Interviewer: What chemical problem does this site pose? The target is a DUF4168 domain-containing protein from Christiangramia, and the starting binder is a small helical protein.

Designer: The site is a long helical surface, rich in methionine, phenylalanine and leucine but interrupted by asparagine, glutamine and arginine. A binder has to bury oily side chains there without stranding the polar groups between them. The structures are models, and whether each change helps or hurts binding is likewise a computed prediction that no experiment has checked.

Interviewer: Here are the two sequences.
Target: MKNVVSSLLLILAMGIMPGNAQNTQMPQQQKVEVNDAELAKFAEAFQKMRLANQEAQQKMMQIIQEKGMELQRFNEVHQAQQNPDSDVKMTADEKEKYKEIVAEFQALQPSFQKRMEDIISESGLTVDRYQELAMALRSDQELQQRLKDILQK
Starting binder: SWYRRVAEAMEIDAILNGDYLKAELFDAAIRLIDKNPKYKGLFIAIFLFTPEMSKEEIEEILEELKEKLKEEE

Structure prediction before any mutation:
């Protein structure tokens, strides 16, 4: 069976992909009941999560650049490293830089995980309830609009 | 799992902005990781580089993720 990573790289570079458009549907979600006070807690947590994600993304990009690898090159190498059949050639210097970058990414994960959990709990929600509301938003347009209204000042 | 919290926030943000293609991308990515954690490396690429991708590139990646979901199911 084909490796997912090699297919992703081929899609971006060559546009070769099995044409299968059958699965355009979102996963089915249950509707939930949530009052305005609880939805406000979710809105607060969501805003902080969005900011935390932006900070993590910026930090990861900074790590790549500080180790001396071009972002486009890192993308090529990273996707190739997910594919055991890749013939992307790396210099010895690039191999060392890539290894250091991945190690720093791994080192970030525990503190990032804890920060996200703290955001949810400090907003007054359990992780399970936050996840339940997030899943409901996938298909509940009225809930989406209520959340938009809270986020707009 | 950090990837779930990230994907949830990215998906919600995309939905609120009417970018349902991007929302579907992150939903597919998390579902794939739930089926097999070997796909966590792919999530990092999606997370880092989605802001630089065209709509057509996102469509291509999404179709590949859907194909992999079929293989894992």

Interviewer: The first mutant carries V6Y, I15N and E24Q. On the binder's first helix, V6 packs against target N53, F112 and M116, and its backbone hydrogen-bonds to N53. I15 lies on target Q144, and E24 has no steady contact. Does this variant weaken or strengthen the binder's association with the target?

Designer: It is predicted to weaken it greatly, so the starting binder remains the working design. The model gives no trustworthy placement, so there are no new contacts to read. Tyrosine is much larger than valine and may not fit at 6, but the three swaps can't be separated.

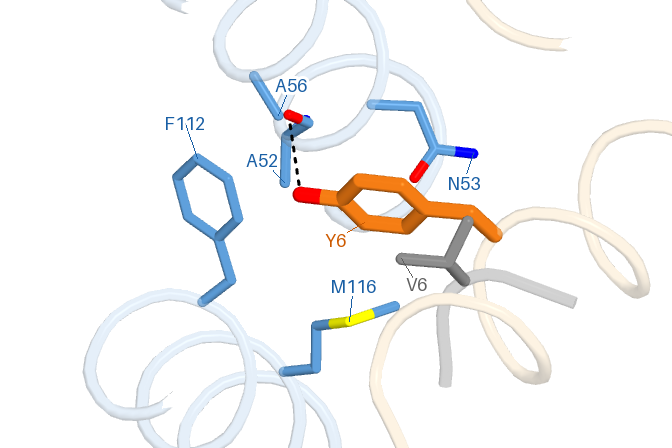
V6Y, with the old side chain gray, the new one orange, and target residues A52, N53, A56, F112 and M116 blue. Each close-up shows one of several predicted models, with close polar atoms joined by dashes; the text goes by what most predictions agree on, which may be fewer bonds.

Interviewer: Next, L16E, P51Y and E63I. L16 packs on target F46, L147 and K148, P51 only grazes Q57, and E63 touches nothing steadily. Does this combination reduce the binder's affinity?

Designer: Yes, the predicted affinity falls by a large margin, and none of the three is kept. Again the model can't place the binder reliably. One plausible factor is that glutamate puts a charge where leucine met the oily F46 and L147.

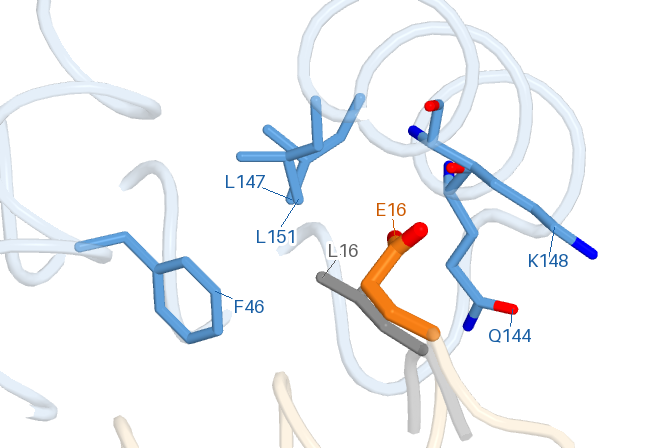
L16E beside target residues F46, Q144, L147, K148 and L151.

Interviewer: Now E11R with E24F. E11 packs on target R138 and forms a salt bridge with it, while E24 is still idle. True or false: this pair would cost the binder some of its binding?

Designer: False; binding is predicted to hold about level, so the working design doesn't change. R11 now sits near a like charge on R138, but still packs there and hydrogen-bonds to the backbone of target A134. F24 finds no steady contact. The new hydrogen bond may offset the lost salt bridge.

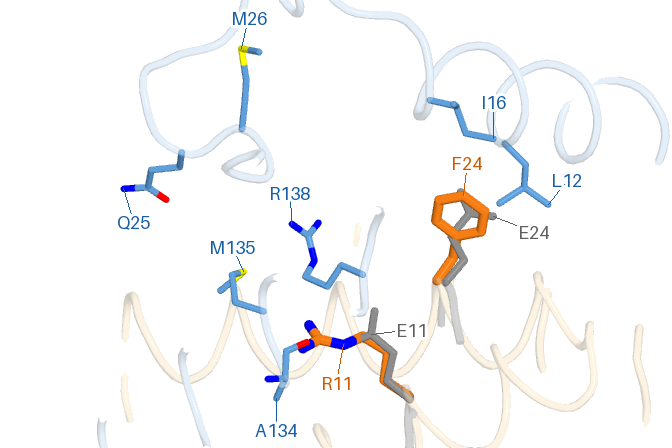
E11R and E24F, with target residues L12, I16, Q25, M26, A134, M135 and R138.

Interviewer: Please excuse the basic question, but what does F47L, paired with K70T, do to affinity? F47, on the third helix, packs on target N53, Q57 and M60, and its backbone hydrogen-bonds to Q57. K70 has no steady contact.

Designer: It reduces it sharply, according to the prediction, and the working design stands. L47 keeps the backbone bond and the packing on Q57 but loses N53 and M60. Nearby, L48 leaves F105 and F49 leaves F74. T70 touches nothing, so the likelier cause is the loss of the broad aromatic ring at 47.

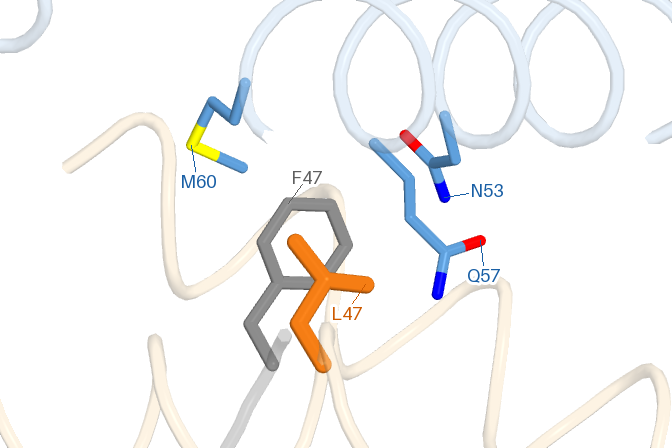
F47L against target residues N53, Q57 and M60.

Interviewer: I'm deciding whether to order the W2F, G41N mutant. W2 packs on target Q109, F112 and Q113, with a backbone hydrogen bond to Q113; G41 makes a backbone hydrogen bond to H78. Is it predicted to be better or worse than the working design?

Designer: Better; binding is predicted to improve, and both swaps carry forward. F2 keeps its backbone bond and packs on M60, Q109, F112 and M116. N41 keeps the bond to H78. The smaller ring may settle more easily among the methionines, though nothing here isolates its share from that of N41.

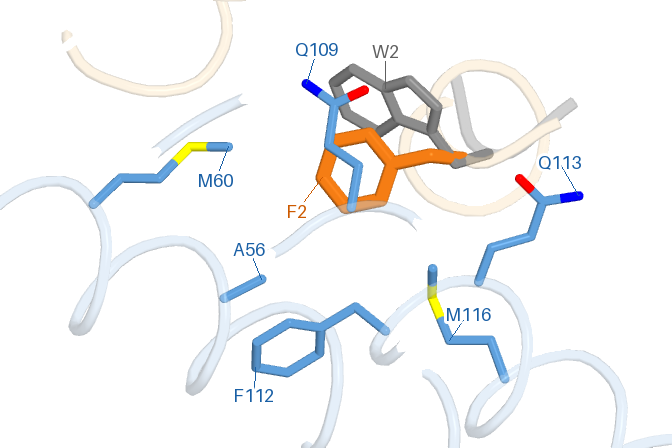
W2F, with target residues A56, M60, Q109, F112, Q113 and M116.

Interviewer: From that new working design, take R5L with E24K. R5 packs on target M49 and M116, pairs its charge with E117 and hydrogen-bonds to Q131. E24 is idle. Does the variant weaken or strengthen the association?

Designer: The prediction is that it weakens it, so R5 stays. L5 still packs on M49 and M116 and adds Y130 and Q131, but leucine can't make the salt bridge or the hydrogen bond. That loss is the likely reason, since K24 makes no steady contact.

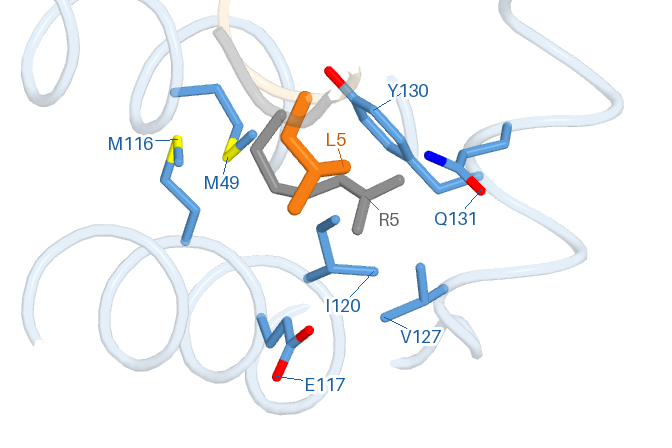
R5L near target residues M49, M116, E117, I120, V127, Y130 and Q131.

Interviewer: Does combining S1K, E11Y and E64Y reduce affinity? S1 grazes target Q113 and E117, E11 has its salt bridge with R138, and E64 is free of the target.

Designer: Yes, affinity is expected to decrease, and the working design is retained. All three new side chains do find target contacts: K1 on Q113, Y11 on R138 with a hydrogen bond to its backbone, and Y64 on L12, G15 and I16. But F2, Y3 and R5 each lose a hydrogen bond to the target, which may outweigh those gains.

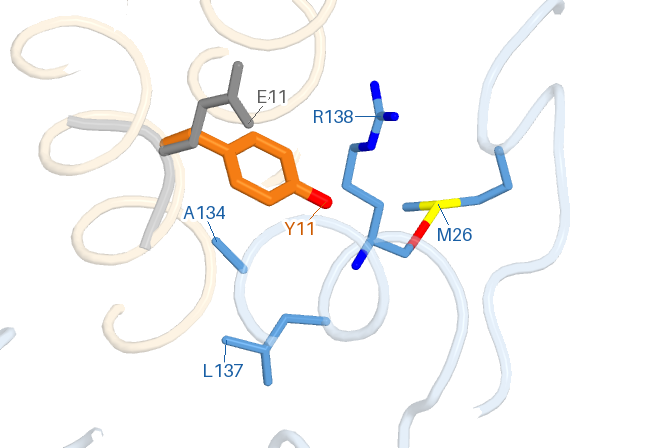
E11Y beside target residues M26, A134, L137 and R138.

Interviewer: True or false: F2L, I15D and E67D together would cost the binder some binding? F2 has the packing and backbone bond we've just discussed, I15 rests on target Q144, and E67 contacts nothing steadily.

Designer: True; a large loss is predicted, and F2 stays in place. L2 drops M60, M116 and the backbone bond to Q113. D15 still packs on Q144, and D67 stays idle. Losing the aromatic ring at 2 is a reasonable suspect, but D15 could contribute.

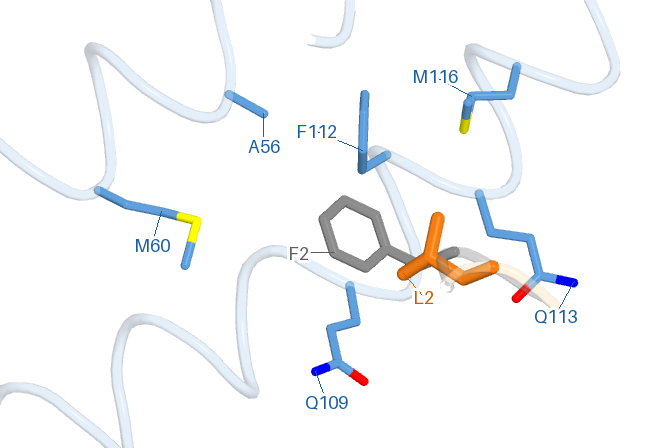
F2L, with target residues A56, M60, Q109, F112, Q113 and M116.

Interviewer: What do A45D and L48M do to affinity? A45 barely meets target N75 and H78; L48 packs on Q57, M60, M61 and F105.

Designer: They reduce it, the model predicts, so neither is adopted. D45 gains hydrogen bonds to H78 and Q79, yet M48 holds only M60, and I44 also loses M60. The thinner oily contact may cost more than the new polar bonds return.

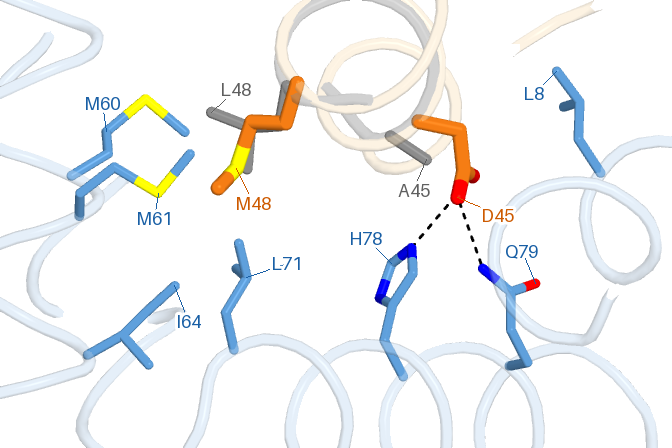
L48M and A45D, with target residues L8, M60, M61, I64, L71, H78 and Q79.

Interviewer: Should I order R5K, I15Q and L48S? R5 has its salt bridge with target E117 and bond to Q131, I15 covers Q144, and L48 sits in that same oily patch. Is it predicted to be better or worse than the working design?

Designer: Worse; binding is predicted to drop steeply, and the working design is unchanged. The modelled placement is too uncertain to interpret. Serine is small and polar where leucine filled a greasy patch, which may contribute, but three contact positions changed at once.

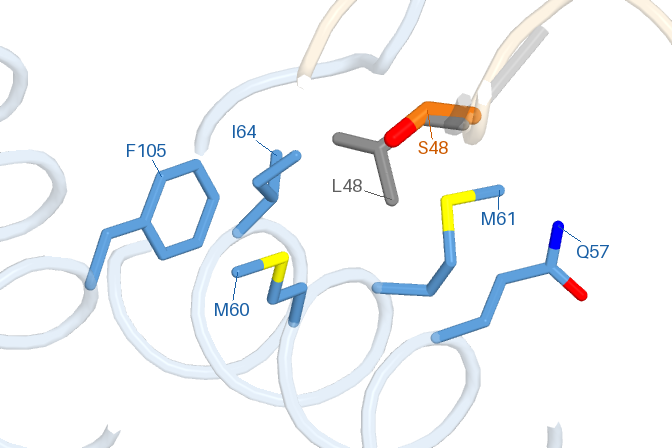
L48S laid onto the earlier design's pose, with target residues Q57, M60, M61, I64 and F105.

Interviewer: Now A9N, M53V and K66T. A9 packs on target N53; M53 and K66 have no steady contact. Weaker or stronger association?

Designer: Weaker, by prediction, so A9 stays. N9 actually gains packing on F46 and M49 and hydrogen bonds to N53 and Y130, while V53 reaches target L8. Those contacts don't explain the decline. Elsewhere, F2 and Y3 lose contacts with Q109, and R4 leaves Q131.

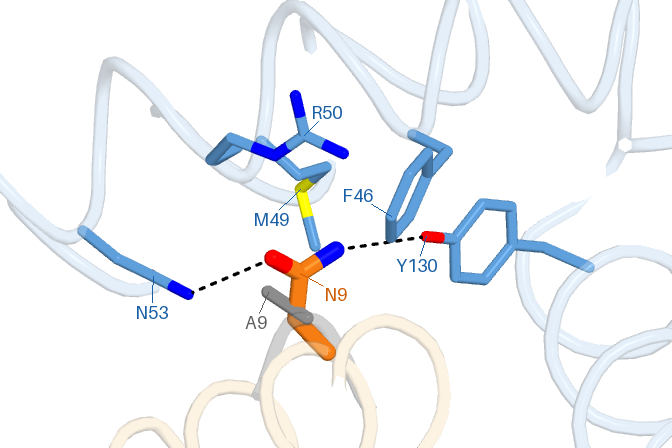
A9N among target residues F46, M49, R50, N53 and Y130.

Interviewer: Does I12L with A45S reduce affinity? I12 packs on target F42, F46, A134 and L137, and A45 just brushes N75 and H78.

Designer: Yes, the predicted decrease is large, and the working design keeps I12 and A45. L12 trades A134 for L147, and S45 still only brushes the surface. Such similar contacts don't account for so big a fall. The pose also shifts, and F2 loses its backbone bond to Q113.

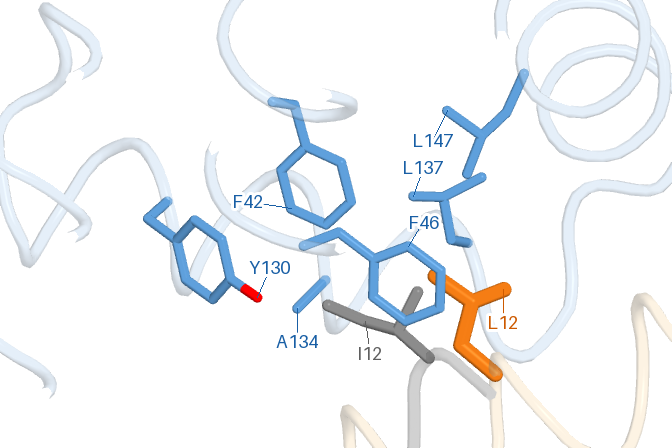
I12L with target residues F42, F46, Y130, A134, L137 and L147.

Interviewer: True or false: F49L, E52A and E57R would cost some binding? F49 packs on target L71, F74 and N75; the two glutamates make no steady contact.

Designer: True, binding is predicted to be lost, and F49 remains. L49 keeps L71 and N75 but gives up F74, perhaps because it lacks the flat ring. A52 is idle and R57 only grazes N75 and Q79. F2 also loses its backbone bond to Q113.

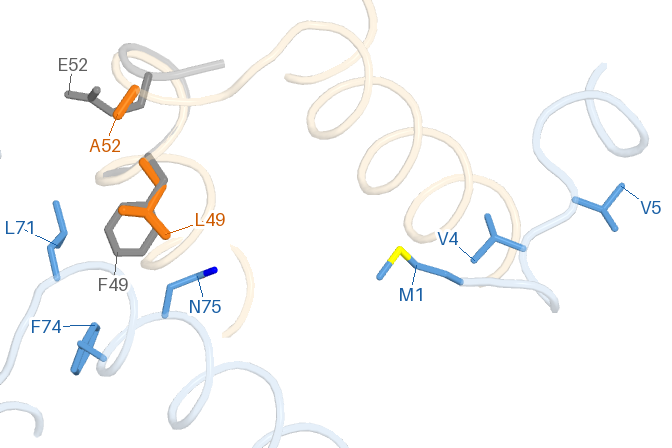
F49L and E52A, with target residues M1, V4, V5, L71, F74 and N75.

Interviewer: What does the triple V6A, A9V, I12L do to affinity? In the working design V6 and A9 both pack on target N53, and I12 covers F42, F46, A134 and L137.

Designer: It raises it, by prediction, and all three swaps join the working design. A6 makes a backbone hydrogen bond to N53, V9 packs on F46, M49 and R50, and L12 swaps A134 for L147. The added oily contact at 9 may help, but no single swap can be credited.

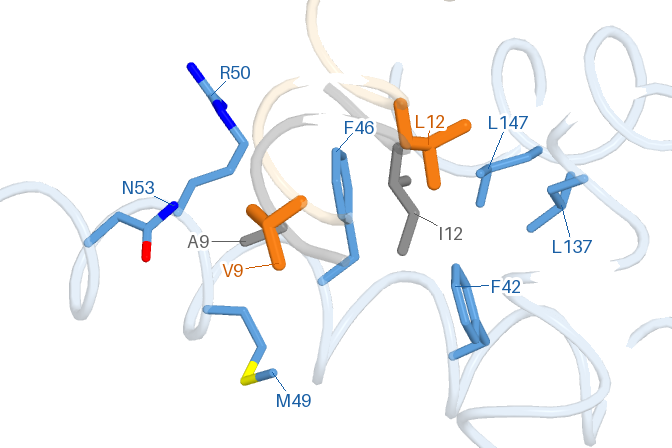
I12L and A9V, with target residues F42, F46, M49, R50, N53, L137 and L147.

Interviewer: Is F47P with F49I predicted to be a better or a worse binder than this updated design? F47 packs on target N53, A56, Q57 and M60, with its backbone bond to Q57; F49 covers L71, F74 and N75.

Designer: Worse; a large drop is predicted, and both phenylalanines stay. P47 keeps the backbone bond but loses N53 and A56, and I49 has no steady contact at all. Two aromatic rings vanish from the oily surface, which probably hurts.

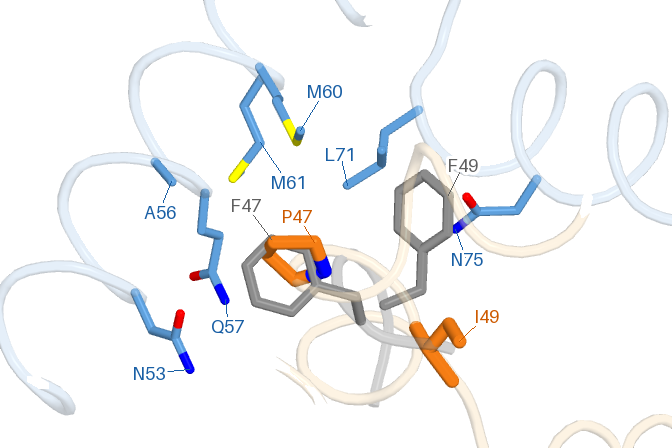
F47P and F49I, with target residues N53, A56, Q57, M60, M61, L71 and N75.

Interviewer: Next come E8K, I30F and F49L. E8 hydrogen-bonds to target Q131, I30 packs on R138, and F49 is as before. Weaker or stronger?

Designer: Weaker, the prediction says, so the working design holds. K8 loses the bond and merely skims A134 and M135. F30 moves to M135, and L49 again gives up F74. That lost aromatic contact may matter, but the polar loss at 8 could too.

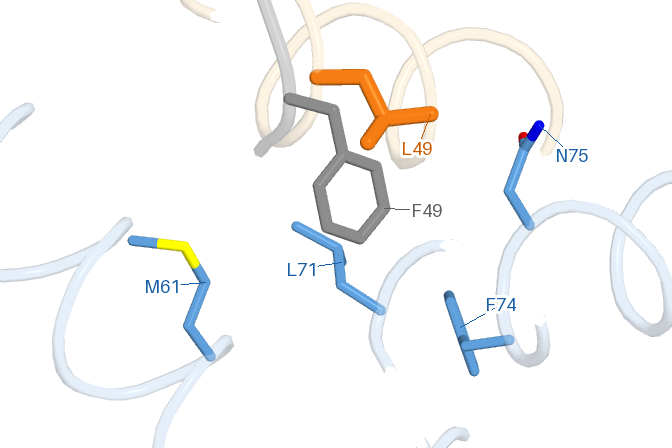
F49L against target residues M61, L71, F74 and N75.

Interviewer: Does E11L with I30V reduce affinity? E11 has its salt bridge with target R138, and I30 packs on the same arginine.

Designer: No, affinity is predicted to stay about steady, and the working design isn't replaced. L11 still packs on R138 without the salt bridge, while V30 only brushes it. The salt bridge may contribute little, or the new contacts of E8 and L12 with target A134 may compensate.

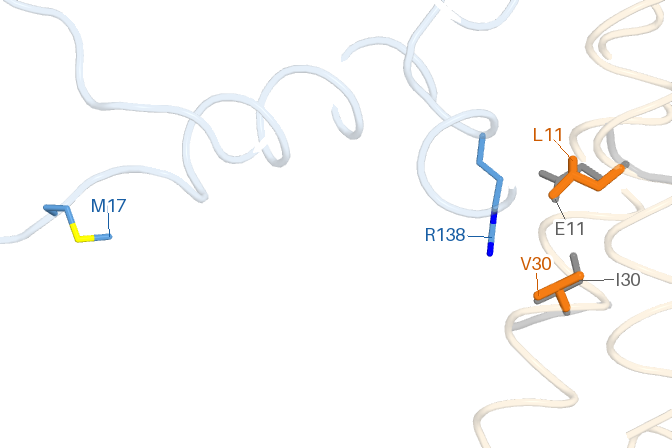
E11L and I30V, with target residues M17 and R138.

Interviewer: True or false: R5Y, E24R and K35A would cost some binding? R5 now packs on target M49, M116 and I120; E24 and K35 have no steady contact.

Designer: False; binding is predicted to be retained, about level with the working design, which stays. Y5 keeps those contacts, adds Q113 and E117, and hydrogen-bonds to E117. R24 grazes target L12 and I16, and A35 touches nothing. Tyrosine may suit this spot because it offers both a ring and a polar group.

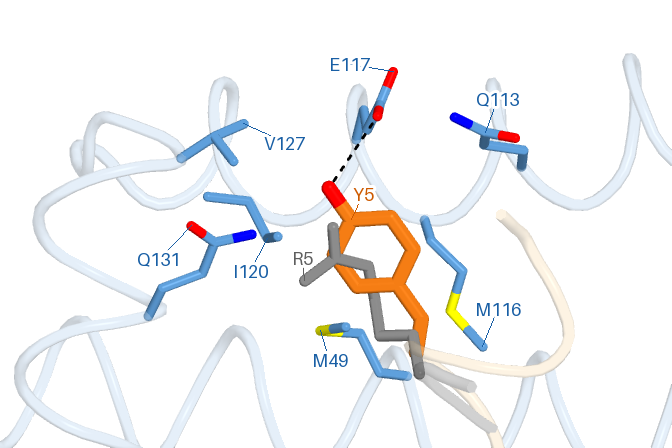
R5Y, with target residues M49, Q113, M116, E117, I120, V127 and Q131.

Interviewer: And what do V9W and L12F do to affinity? V9 packs on target F46, M49 and R50, and L12 on F42, F46, L137 and L147.

Designer: They reduce it, with a large predicted loss, so V9 and L12 stay. W9 keeps its packing and hydrogen-bonds to the backbone of F46; F12 trades L147 for A134. But R5 leaves M49, and A6 loses its backbone bond to N53. Two bulkier rings may be crowding the helix.

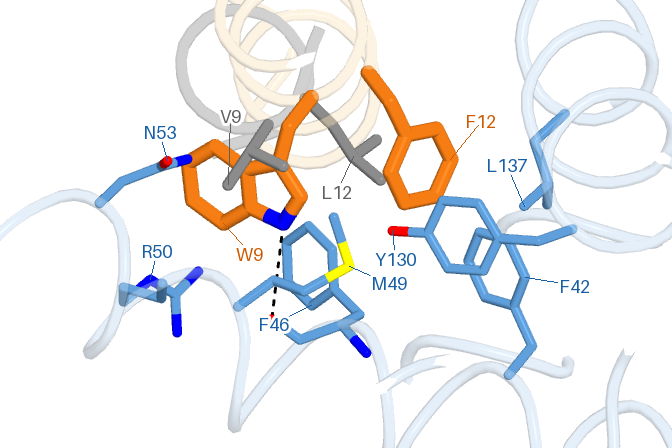
V9W and L12F, with target residues F42, F46, M49, R50, N53, Y130 and L137.

Interviewer: Which design comes out on top overall?

Designer: The working design with W2F, G41N, V6A, A9V and I12L, which is predicted to be a far stronger binder than the starting one.
Final binder: SFYRRAAEVMELDAILNGDYLKAELFDAAIRLIDKNPKYKNLFIAIFLFTPEMSKEEIEEILEELKEKLKEEE

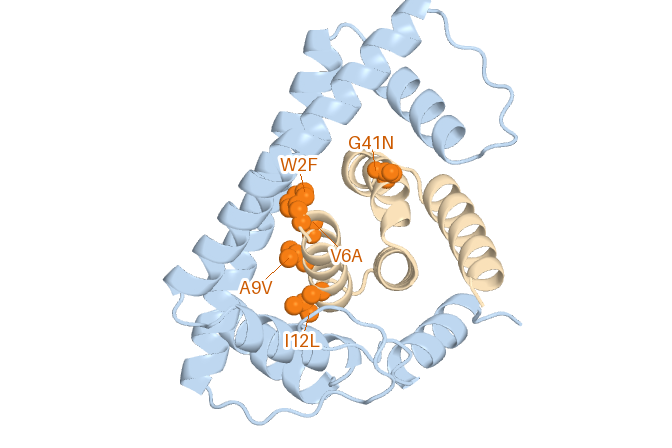
The whole final complex, with the target pale blue, the binder pale orange, and the side chains that differ from the start as orange spheres.

Interviewer: So what does this target want from a binder?

Designer: The predictions favor oily side chains along two binder helices. On the third, keep phenylalanine at 47 and 49: every mutant that replaced either one is predicted to be worse. Leucine suits 48, over target M60, M61 and F105; methionine and serine there both came in losing combinations.

On the first helix, phenylalanine looks best at 2, near target F112 and M116. Small or medium oily residues suit 6, 9 and 12, but as a set: I12L appears in both a losing and a winning mutant, so its value seems to depend on its neighbors. Avoid bulky rings at 6, 9 and 12, and charge at 16, though those warnings come from combined swaps.

Position 5 favors a side chain that can both pack and make polar contacts: arginine or tyrosine, rather than leucine. Position 11, beside target R138, looks fairly tolerant: arginine and leucine are predicted to do about as well as glutamate, though tyrosine came in a losing combination. And don't judge a swap by its new hydrogen bonds alone; A45D and A9N gained some and still came in mutants predicted to be weaker.